Target, LYR motif-containing protein 2 from Mollusca: MSRRLPKNVMTLERFMLRAEVLKLYKQMLRLVRKIPDQNQRQQLQNFIRQDFELNKSIEDEQAIRMNLMRGKNSMKELERTVNLAQ

Starting binder, a nanobody (VHH): QVQLQESGGGLVQAGGSLRLTCALSERNITPILEGWFRQPPGKEREFVASLNGVVGSTHYTDSVKGRFTISRDNAENTLYLQMNSLKTEDTAVYYCAAFGYYRDNPGKVGLYWGQGTQVTVSS

The predicted pose of the binder on its target:
């Protein structure tokens, strides 16, 4: 017999998935800090923060999981490319 | 200097469609977060749509939801904006933007803009 949680209660799994998505946004913001031009940094910070706020409204656990999976792959590729430049 | 290149703008009647194209491959930019912005006559540049390559999400300003679709072709490294059911208030210069880095200058992360393409919607 399965239990059904209320629609507006955040489960532990959803909380953990959202924490992982937050980690990805923090990684993006760390990359922005490497940009020397202050105006460009600020524009990008605003762009990234807006995108994060829009993504916070996603309630579908499967959509969050798919976004996380895609995000981890994308950040892995970015790190690989940046490291090769070093 | 280094800029993205938009294409696909033009003159169209209200109710019509256009597809804008932004080629990132010309500059070998690997995008992290991409978008379309527009500048209507006499107004400041405003957000239209975004595509986050890290989390795979898309977002739209309210006035274009249901009419515009942002997408990309990863193999061609090209960003699109499909604009349907165009209205006269959609008249603007449209700019693509990409937060990312150059492959030919790795480690240089930045925000890259196109030169803009004019979209004019007549009644």
């Amino acid at each position: 017999m399965s239990r059904r949680l209320p629609k507006n209660v955040m489960t532990l799994e959803r909380f953990m998935l959202r924490a992982e998505v937050l980690k990805l946004y923090k990684q993006m913001l760390r990359l922005v800090r490497k940009i020397p031009d202050q105006n460009q940094r600020q524009q990008l910070q605003n762009f990234i923060r807006q995108d994060f706020e829009l993504n916070k409204s996603i309630e579908d656990e499967q959509a969050i999981r798919m976004n996380l999976m895609r995000g981890k792959n994308s950040m892995k590729e970015l790190e690989r490319t940046v490291n090769l430049a070093q | 200097q280094v800029q993205l290149q938009e294409s696909g703008g033009g003159l169209v009647q209200a109710g019509g469609s256009l597809r804008l194209t932004c080629a990132l491959s010309e500059r070998n930019i690997t995008p992290i977060l991409e978008g379309w912005f527009r500048q209507p006559p006499g107004k400041e540049r405003e957000f239209v749509a975004s595509l986050n390559g890290v989390v795979g999400s898309t977002h739209y300003t309210d006035s274009v939801k249901g009419r515009f679709t942002i997408s990309r072709d990863n193999a061609e490294n090209t960003l699109y904006l499909q604009m349907n059911s165009l209205k006269t208030e959609d008249t603007a210069v449209y700019y693509c933007a990409a937060f990312g880095y150059y492959r030919d200058n790795p480690g240089k992360v930045g925000l890259y803009w196109g030169q803009g393409t004019q979209v004019t919607v007549s009644s």

The site is mostly helical. The target offers hydrophobic side chains, including Leu24, Met28, Leu44, Phe47, Met75 and Leu78, alongside polar ones such as Gln40, Gln43, Asp51 and Asn55. All three of the nanobody's binding loops (CDRs) and part of its framework meet this surface. Residues are numbered sequentially along each chain.

Every structure and binding outcome here is a prediction from modeled complexes, not a measurement. Each candidate is made from, and compared with, the best design so far, called the parent.

## Candidate 1: p.Gly53Thr

The predicted effect of p.Gly53Thr, in CDR2, is weaker binding. In the parent, the backbone of Gly53 hydrogen bonds to target Ser74. The threonine variant has no reliable modeled position on the target. Glycine permits backbone shapes that a branched residue resists, so the loop may need that freedom.

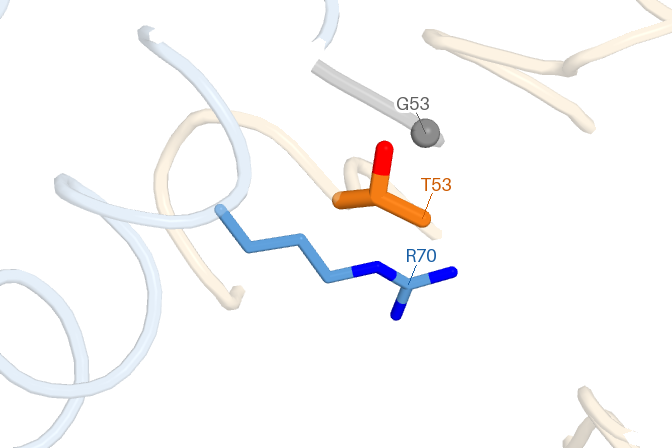
The p.Gly53Thr site near target Arg70, with the old residue in gray, the new in orange and the target in blue. Throughout, dashed lines are the polar contacts of just the one model drawn; some don't hold up in repeat predictions, and the text doesn't count them.

## Candidate 2: p.Val55Leu

The CDR2 variant p.Val55Leu is predicted to bind better than the parent. Val55 rests against target Asn67. Leucine reaches target Val21, Leu24, Tyr25, Asn55, Ile64 and Leu68, while its backbone hydrogen bonds to Asn67. The longer side chain plausibly fills a largely hydrophobic recess, outweighing a lost contact between binder Ile32 and target Leu78. This candidate becomes the parent.

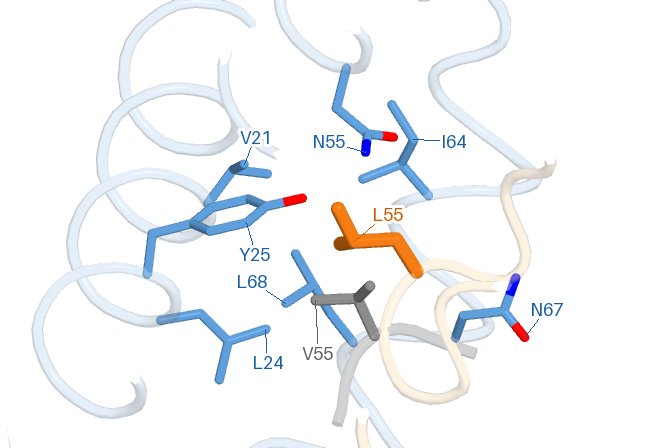
The p.Val55Leu substitution among target Val21, Leu24, Tyr25, Asn67 and Leu68.

## Candidate 3: p.Tyr101Arg

In CDR3, p.Tyr101Arg is expected to be detrimental to binding. Tyr101 lies against target Leu78, and the arginine variant cannot be placed with confidence. A flexible, charged chain is probably a poor replacement for a ring beside leucine, even with the target's acidic Glu77 nearby.

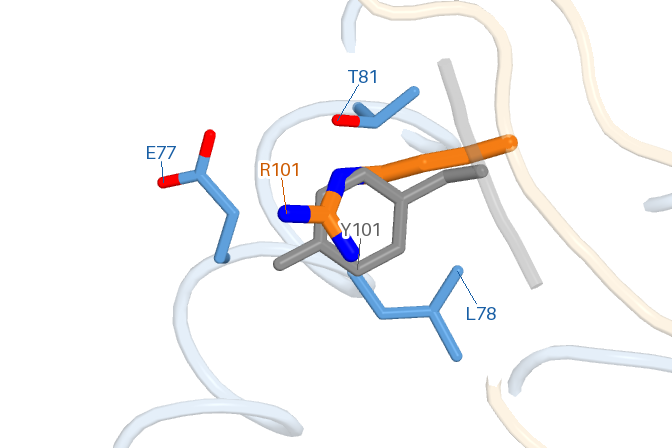
The p.Tyr101Arg substitution beside target Glu77, Leu78 and Thr81.

## Candidate 4: p.Pro106Leu

The p.Pro106Leu change in CDR3 seems to hurt modeled binding. Pro106 touches target Thr81, and leucine keeps that contact and adds Leu84. Elsewhere, binder Ile32 regains target Leu78, binder Tyr101 hydrogen bonds to target Glu77, and binder Leu111 stops packing against target Gln40. These contacts do not explain the decline, though proline's rigidity may help shape the loop.

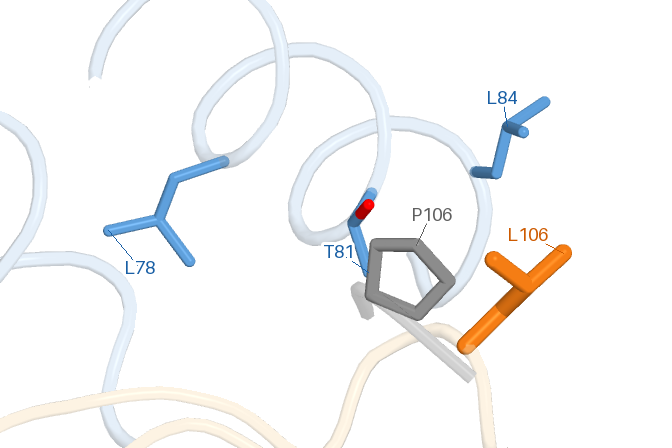
The p.Pro106Leu substitution with target Leu78, Thr81 and Leu84.

## Candidate 5: p.Asn52Asp

The predicted effect of p.Asn52Asp, in CDR2, is much weaker binding. Asn52 hydrogen bonds to target Tyr25 and Asp51, while the variant yields no dependable complex. Aspartate has nearly the same shape as asparagine but lacks its side-chain hydrogen bond donor. It would also put a negative charge beside Asp51, so repulsion is a likely cause.

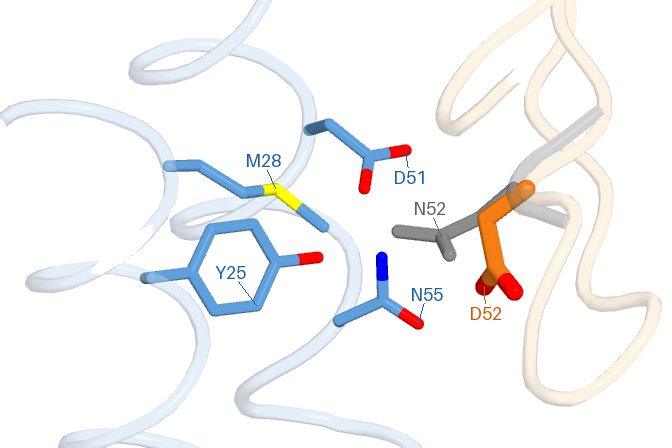
The p.Asn52Asp variant laid onto the parent's pose, near target Tyr25, Met28, Asp51 and Asn55.

## Candidate 6: p.Ser50Arg/p.Phe99Leu

The p.Ser50Arg/p.Phe99Leu variant is computed to be a far worse binder than the parent. Ser50 in CDR2 sits against target Phe47, and Phe99 in CDR3 nestles among target Met28, Val32, Leu44 and Ile48. How the variant docks is uncertain. Arginine could crowd the interface and leucine could underfill it, but their effects cannot be separated.

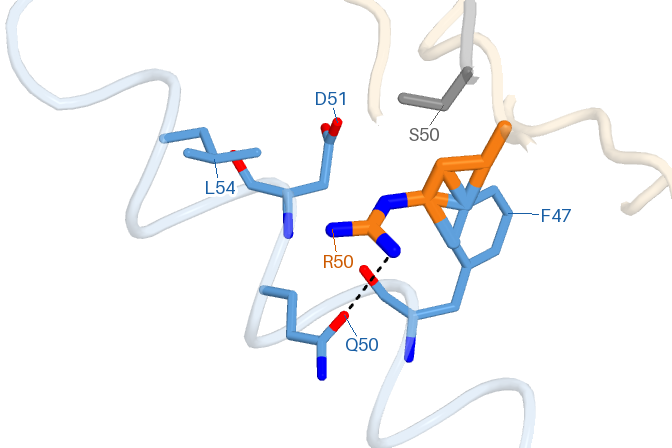
The p.Ser50Arg half of the pair, with target Phe47, Gln50, Asp51 and Leu54.

## Candidate 7: p.Phe99Ala

On its own, p.Phe99Ala is expected to be highly detrimental to binding. The ring that spans target Met28, Val32, Leu44 and Ile48 shrinks to a methyl group, and no convincing arrangement emerges. Alanine presumably leaves a cavity where hydrophobic side chains from separate target helices meet.

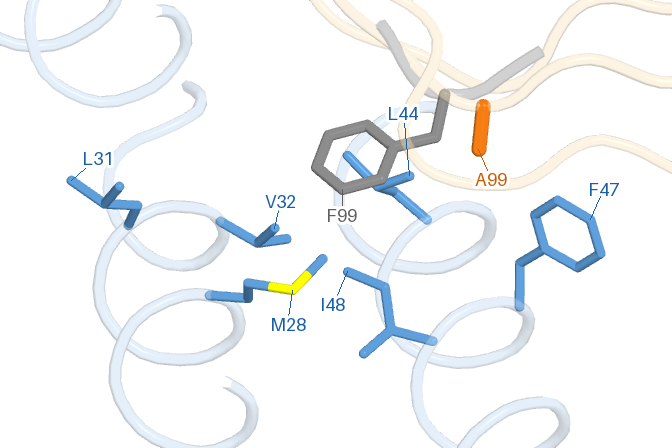
The p.Phe99Ala substitution amid target Met28, Val32, Leu44 and Ile48.

## Candidate 8: p.Tyr101Asp

The p.Tyr101Asp change seems to hurt predicted binding badly. It removes the ring that touches target Leu78, and the new contacts are too uncertain to read. Short, charged aspartate offers little to a leucine and may also be repelled by target Glu77.

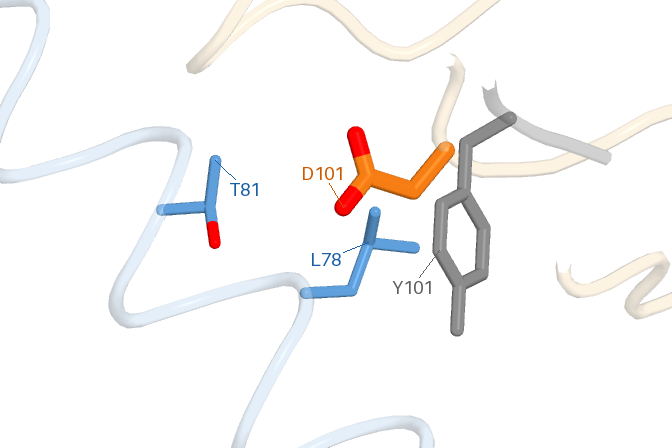
The p.Tyr101Asp substitution next to target Leu78 and Thr81.

## Candidate 9: p.Leu111Ile

With p.Leu111Ile in CDR3, binding is predicted to weaken. Leu111 fits against target Gln40, Gln43 and Leu44, with a backbone hydrogen bond to Gln40. The variant's placement is unresolved. Isoleucine has the same volume but branches closer to the backbone, which suggests that shape matters here as well as hydrophobicity.

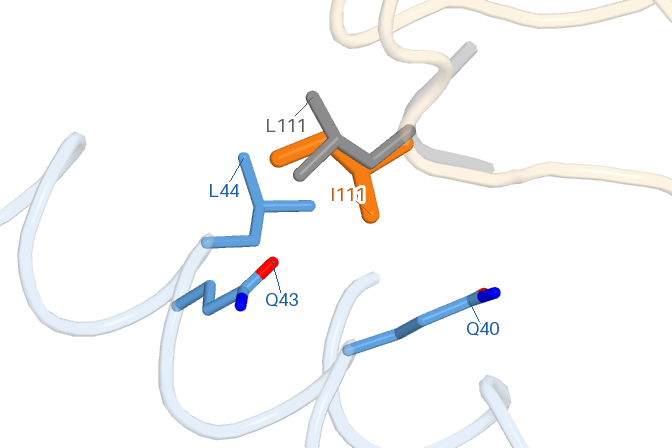
The p.Leu111Ile substitution facing target Gln40, Gln43 and Leu44.

## Candidate 10: p.Ile32Leu

The CDR1 variant p.Ile32Leu is modeled as a better binder than the parent. Ile32 touches target Met28, whereas leucine bridges Met28 and Leu78. Binder Tyr101 also gains a hydrogen bond to target Glu77 and contact with Thr81. Moving the branch outward may help both loops settle in this parent. The substitution is carried forward.

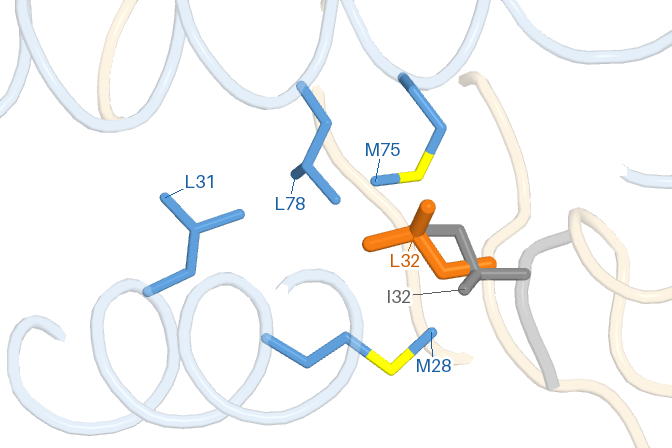
The p.Ile32Leu substitution among target Met28, Leu31, Met75 and Leu78.

## Candidate 11: p.Tyr101Ser

Relative to the new parent, p.Tyr101Ser is expected to be very damaging to binding. Tyr101 now lies along target Glu77, Leu78 and Thr81 and hydrogen bonds to Glu77. The serine variant gives no trustworthy pose. It keeps a hydroxyl, but probably lacks the reach and packing surface of the ring.

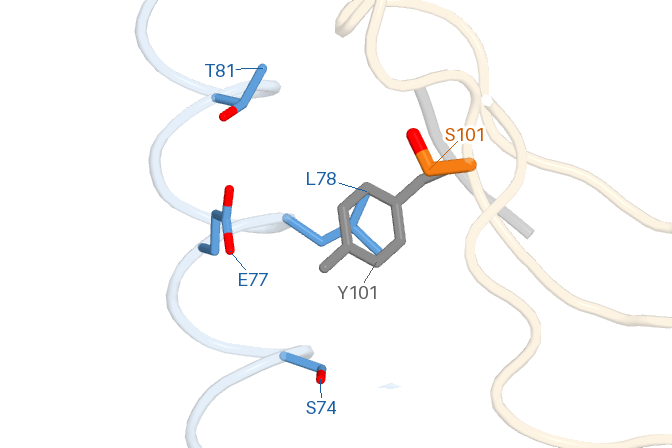
The p.Tyr101Ser substitution near target Ser74, Glu77, Leu78 and Thr81.

## Candidate 12: p.Leu32Gly

The p.Leu32Gly change seems to cost a great deal of predicted binding. Glycine removes the side chain bridging target Met28 and Leu78, and the complex becomes poorly defined. It likely leaves that hydrophobic patch uncovered and may loosen CDR1 too.

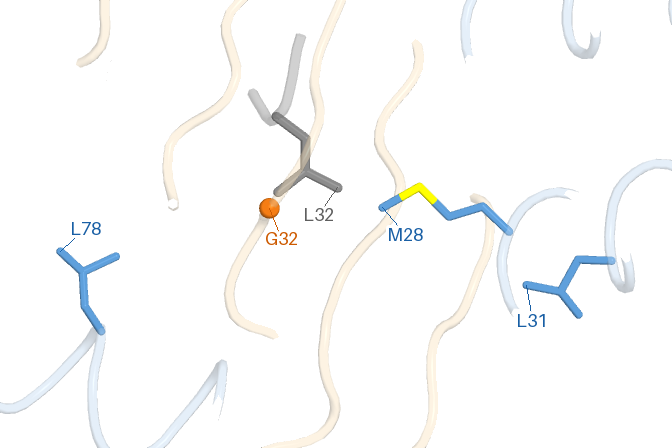
The p.Leu32Gly site with target Met28, Leu31 and Leu78.

## Candidate 13: p.Tyr101Pro

The computed effect of p.Tyr101Pro is far weaker binding. The tyrosine that engages target Glu77, Leu78 and Thr81 is gone, and the variant cannot be positioned reliably. Proline may distort the backbone, but arginine, aspartate and serine also fare poorly, so losing the ring is the simplest shared explanation.

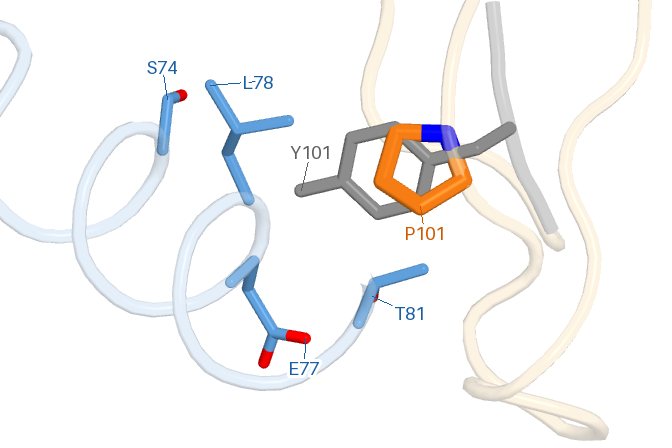
The p.Tyr101Pro substitution beside target Ser74, Glu77, Leu78 and Thr81.

## Candidate 14: p.Leu111Phe

The p.Leu111Phe variant is predicted to be a far better binder than the parent. Leu111 here contacts target Gln40 and Leu44, and phenylalanine extends that footprint to Ile35 and Gln43. The binder's framework joins in: Trp113 meets and hydrogen bonds to target Gln43, and binder Phe47 touches target Gln50.

There are losses too. Binder Phe99 leaves target Val32, and binder Tyr101 gives up target Leu78 and the hydrogen bond to Glu77. The broad ring apparently fills this patch well enough to outweigh them. This becomes the parent.

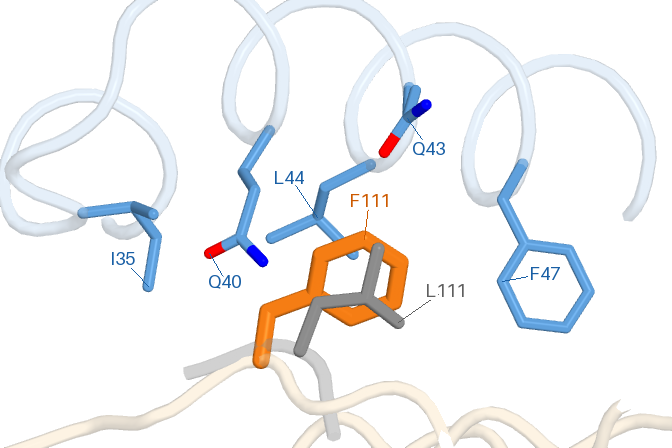
The p.Leu111Phe substitution among target Ile35, Gln40, Gln43, Leu44 and Phe47.

## Candidate 15: p.Gly107Asp

In CDR3, p.Gly107Asp is expected to be roughly neutral for binding. Gly107 only grazes target Thr81, Leu84 and Ala85, while aspartate forms a salt bridge with target Lys34. Binder Phe111 gains a backbone hydrogen bond to target Gln40, and binder Trp113 loses its packing against target Gln43. The salt bridge may only repay the cost of drawing its charges away from water. The parent stays.

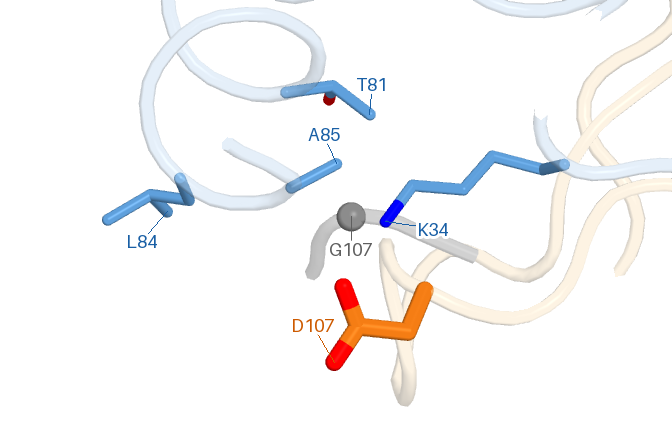
The p.Gly107Asp substitution with target Lys34, Thr81, Leu84 and Ala85.

## Candidate 16: p.Phe111Met

The p.Phe111Met change seems to hurt modeled binding severely. Methionine touches target Leu44 and Phe47 but abandons the ring's contacts with Ile35, Gln40 and Gln43. Binder Trp113 also lets go of target Gln43, and binder Phe99 of target Leu31. Together with the leucine and isoleucine results, this suggests that the patch prefers a broad ring to an aliphatic chain.

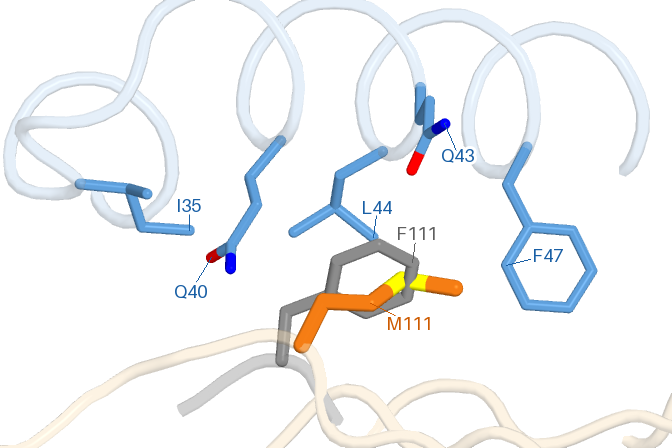
The p.Phe111Met substitution facing target Ile35, Gln40, Gln43, Leu44 and Phe47.

## Candidate 17: p.Leu32Gly/p.Leu55Gln

The predicted effect of p.Leu32Gly/p.Leu55Gln is weaker binding. Gly32 loses target Leu78 and hardly reaches Met28. Leu55 contacts target Leu24, Tyr25, Asn55 and Leu68, whereas glutamine touches Val21, Leu24 and Asn67 and hydrogen bonds to Asn55. Both substitutions remove hydrophobic surface, a plausible cost. Glycine alone was harmful in an earlier parent, but glutamine's own effect is unknown.

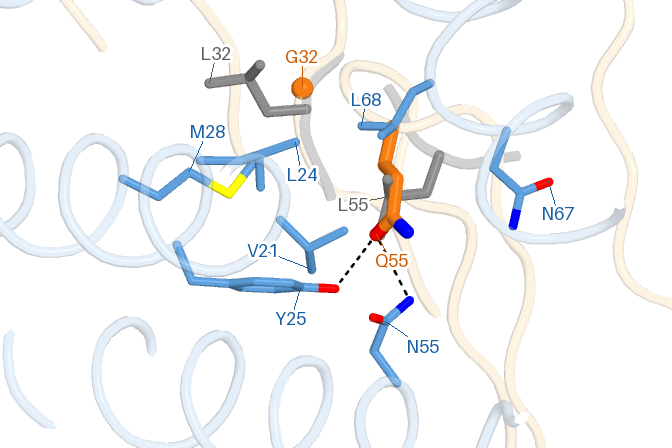
The p.Leu32Gly/p.Leu55Gln pair with target Val21, Leu24, Met28, Asn55 and Asn67.

## Candidate 18: p.Leu32Ile/p.Ser57Phe

The p.Leu32Ile/p.Ser57Phe variant is computed to bind better than the parent. The restored Ile32 keeps leucine's contacts with target Met28 and Leu78. In CDR2, Ser57's hydrogen bond to target Asn55 gives way to a ring lying against target Ile58, Ile64 and Asn67.

Binder Leu55 gains target Met75, while binder Phe99 loses target Ile48 and binder Asn52 loses its hydrogen bonds to target Tyr25 and Asp51. Added hydrophobic burial may outweigh these losses, though neither substitution can be credited alone. Both are carried forward.

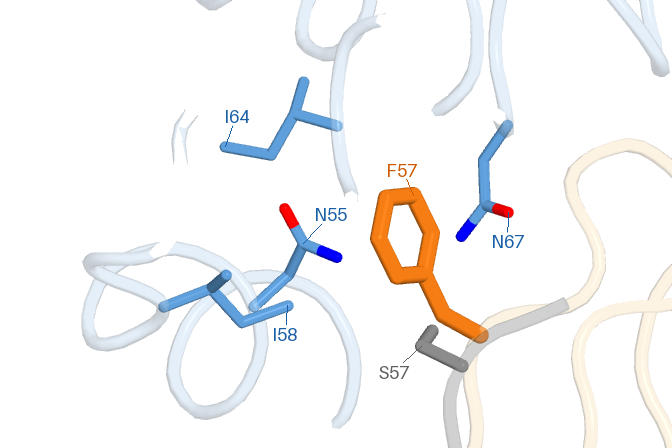
The p.Ser57Phe half of the pair, near target Asn55, Ile58, Ile64 and Asn67.

## Candidate 19: p.Ile32Thr

Relative to the parent, p.Ile32Thr is expected to be detrimental to binding. Isoleucine presses against target Met28 and Leu78, which the smaller, polar threonine merely brushes. Hydrogen bonds return between binder Asn52, Leu55 and His59 and target Tyr25, Asn67 and Asn55, respectively, while binder Phe111 loses target Phe47. The polar gains apparently cannot replace the packing, and the parent is kept.

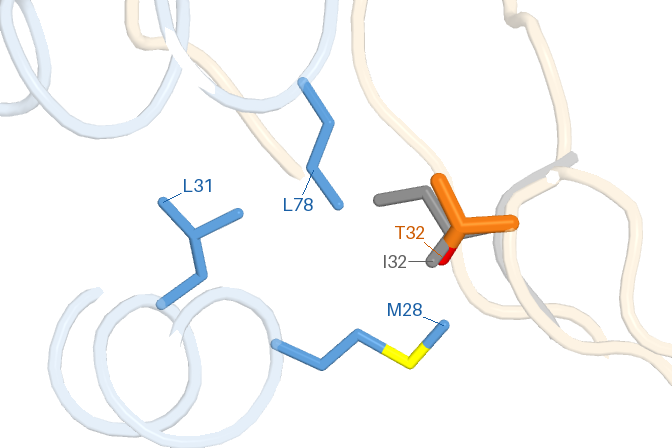
The p.Ile32Thr substitution beside target Met28, Leu31 and Leu78.

## What this target wants

The best design overall is candidate 18: QVQLQESGGGLVQAGGSLRLTCALSERNITPILEGWFRQPPGKEREFVASLNGVLGFTHYTDSVKGRFTISRDNAENTLYLQMNSLKTEDTAVYYCAAFGYYRDNPGKVGFYWGQGTQVTVSS

It differs from the start by p.Val55Leu/p.Ser57Phe/p.Leu111Phe and is predicted to bind far better, with a confidently modeled interface.

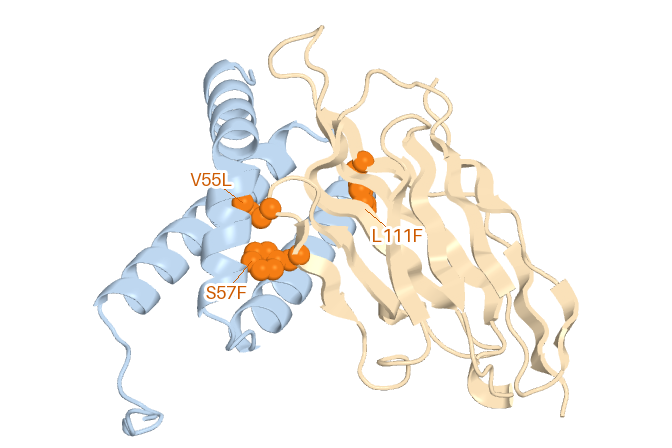
The final complex, with the target pale blue, the binder pale orange and side chains that differ from the start as orange spheres.

The predictions favor large hydrophobic side chains fitted to the target's helices. In CDR3 that means aromatic rings: Phe99 against target Met28, Leu31 and Leu44, Tyr101 near target Thr81, and Phe111 across target Ile35, Gln40, Gln43, Leu44 and Phe47. In CDR1, position 32 does best with isoleucine or leucine to cover target Met28 and Leu78. In CDR2, Leu55 reaches target Leu24, Leu68 and Met75, and Phe57, tested only in a pair, covers target Ile58 and Ile64. Binder Leu33, Phe37, Phe47 and Ser50 gather around the target's own Phe47, though none was varied alone.

The predictions argue against shrinking the hydrophobic anchors, replacing the CDR3 rings with nonaromatic side chains, or placing a negative charge beside target Asp51. They also favor keeping binder Gly53 and Pro106, probably for loop shape. An added hydrogen bond or salt bridge does not reliably improve predicted binding here, and is generally a poor trade for close hydrophobic packing.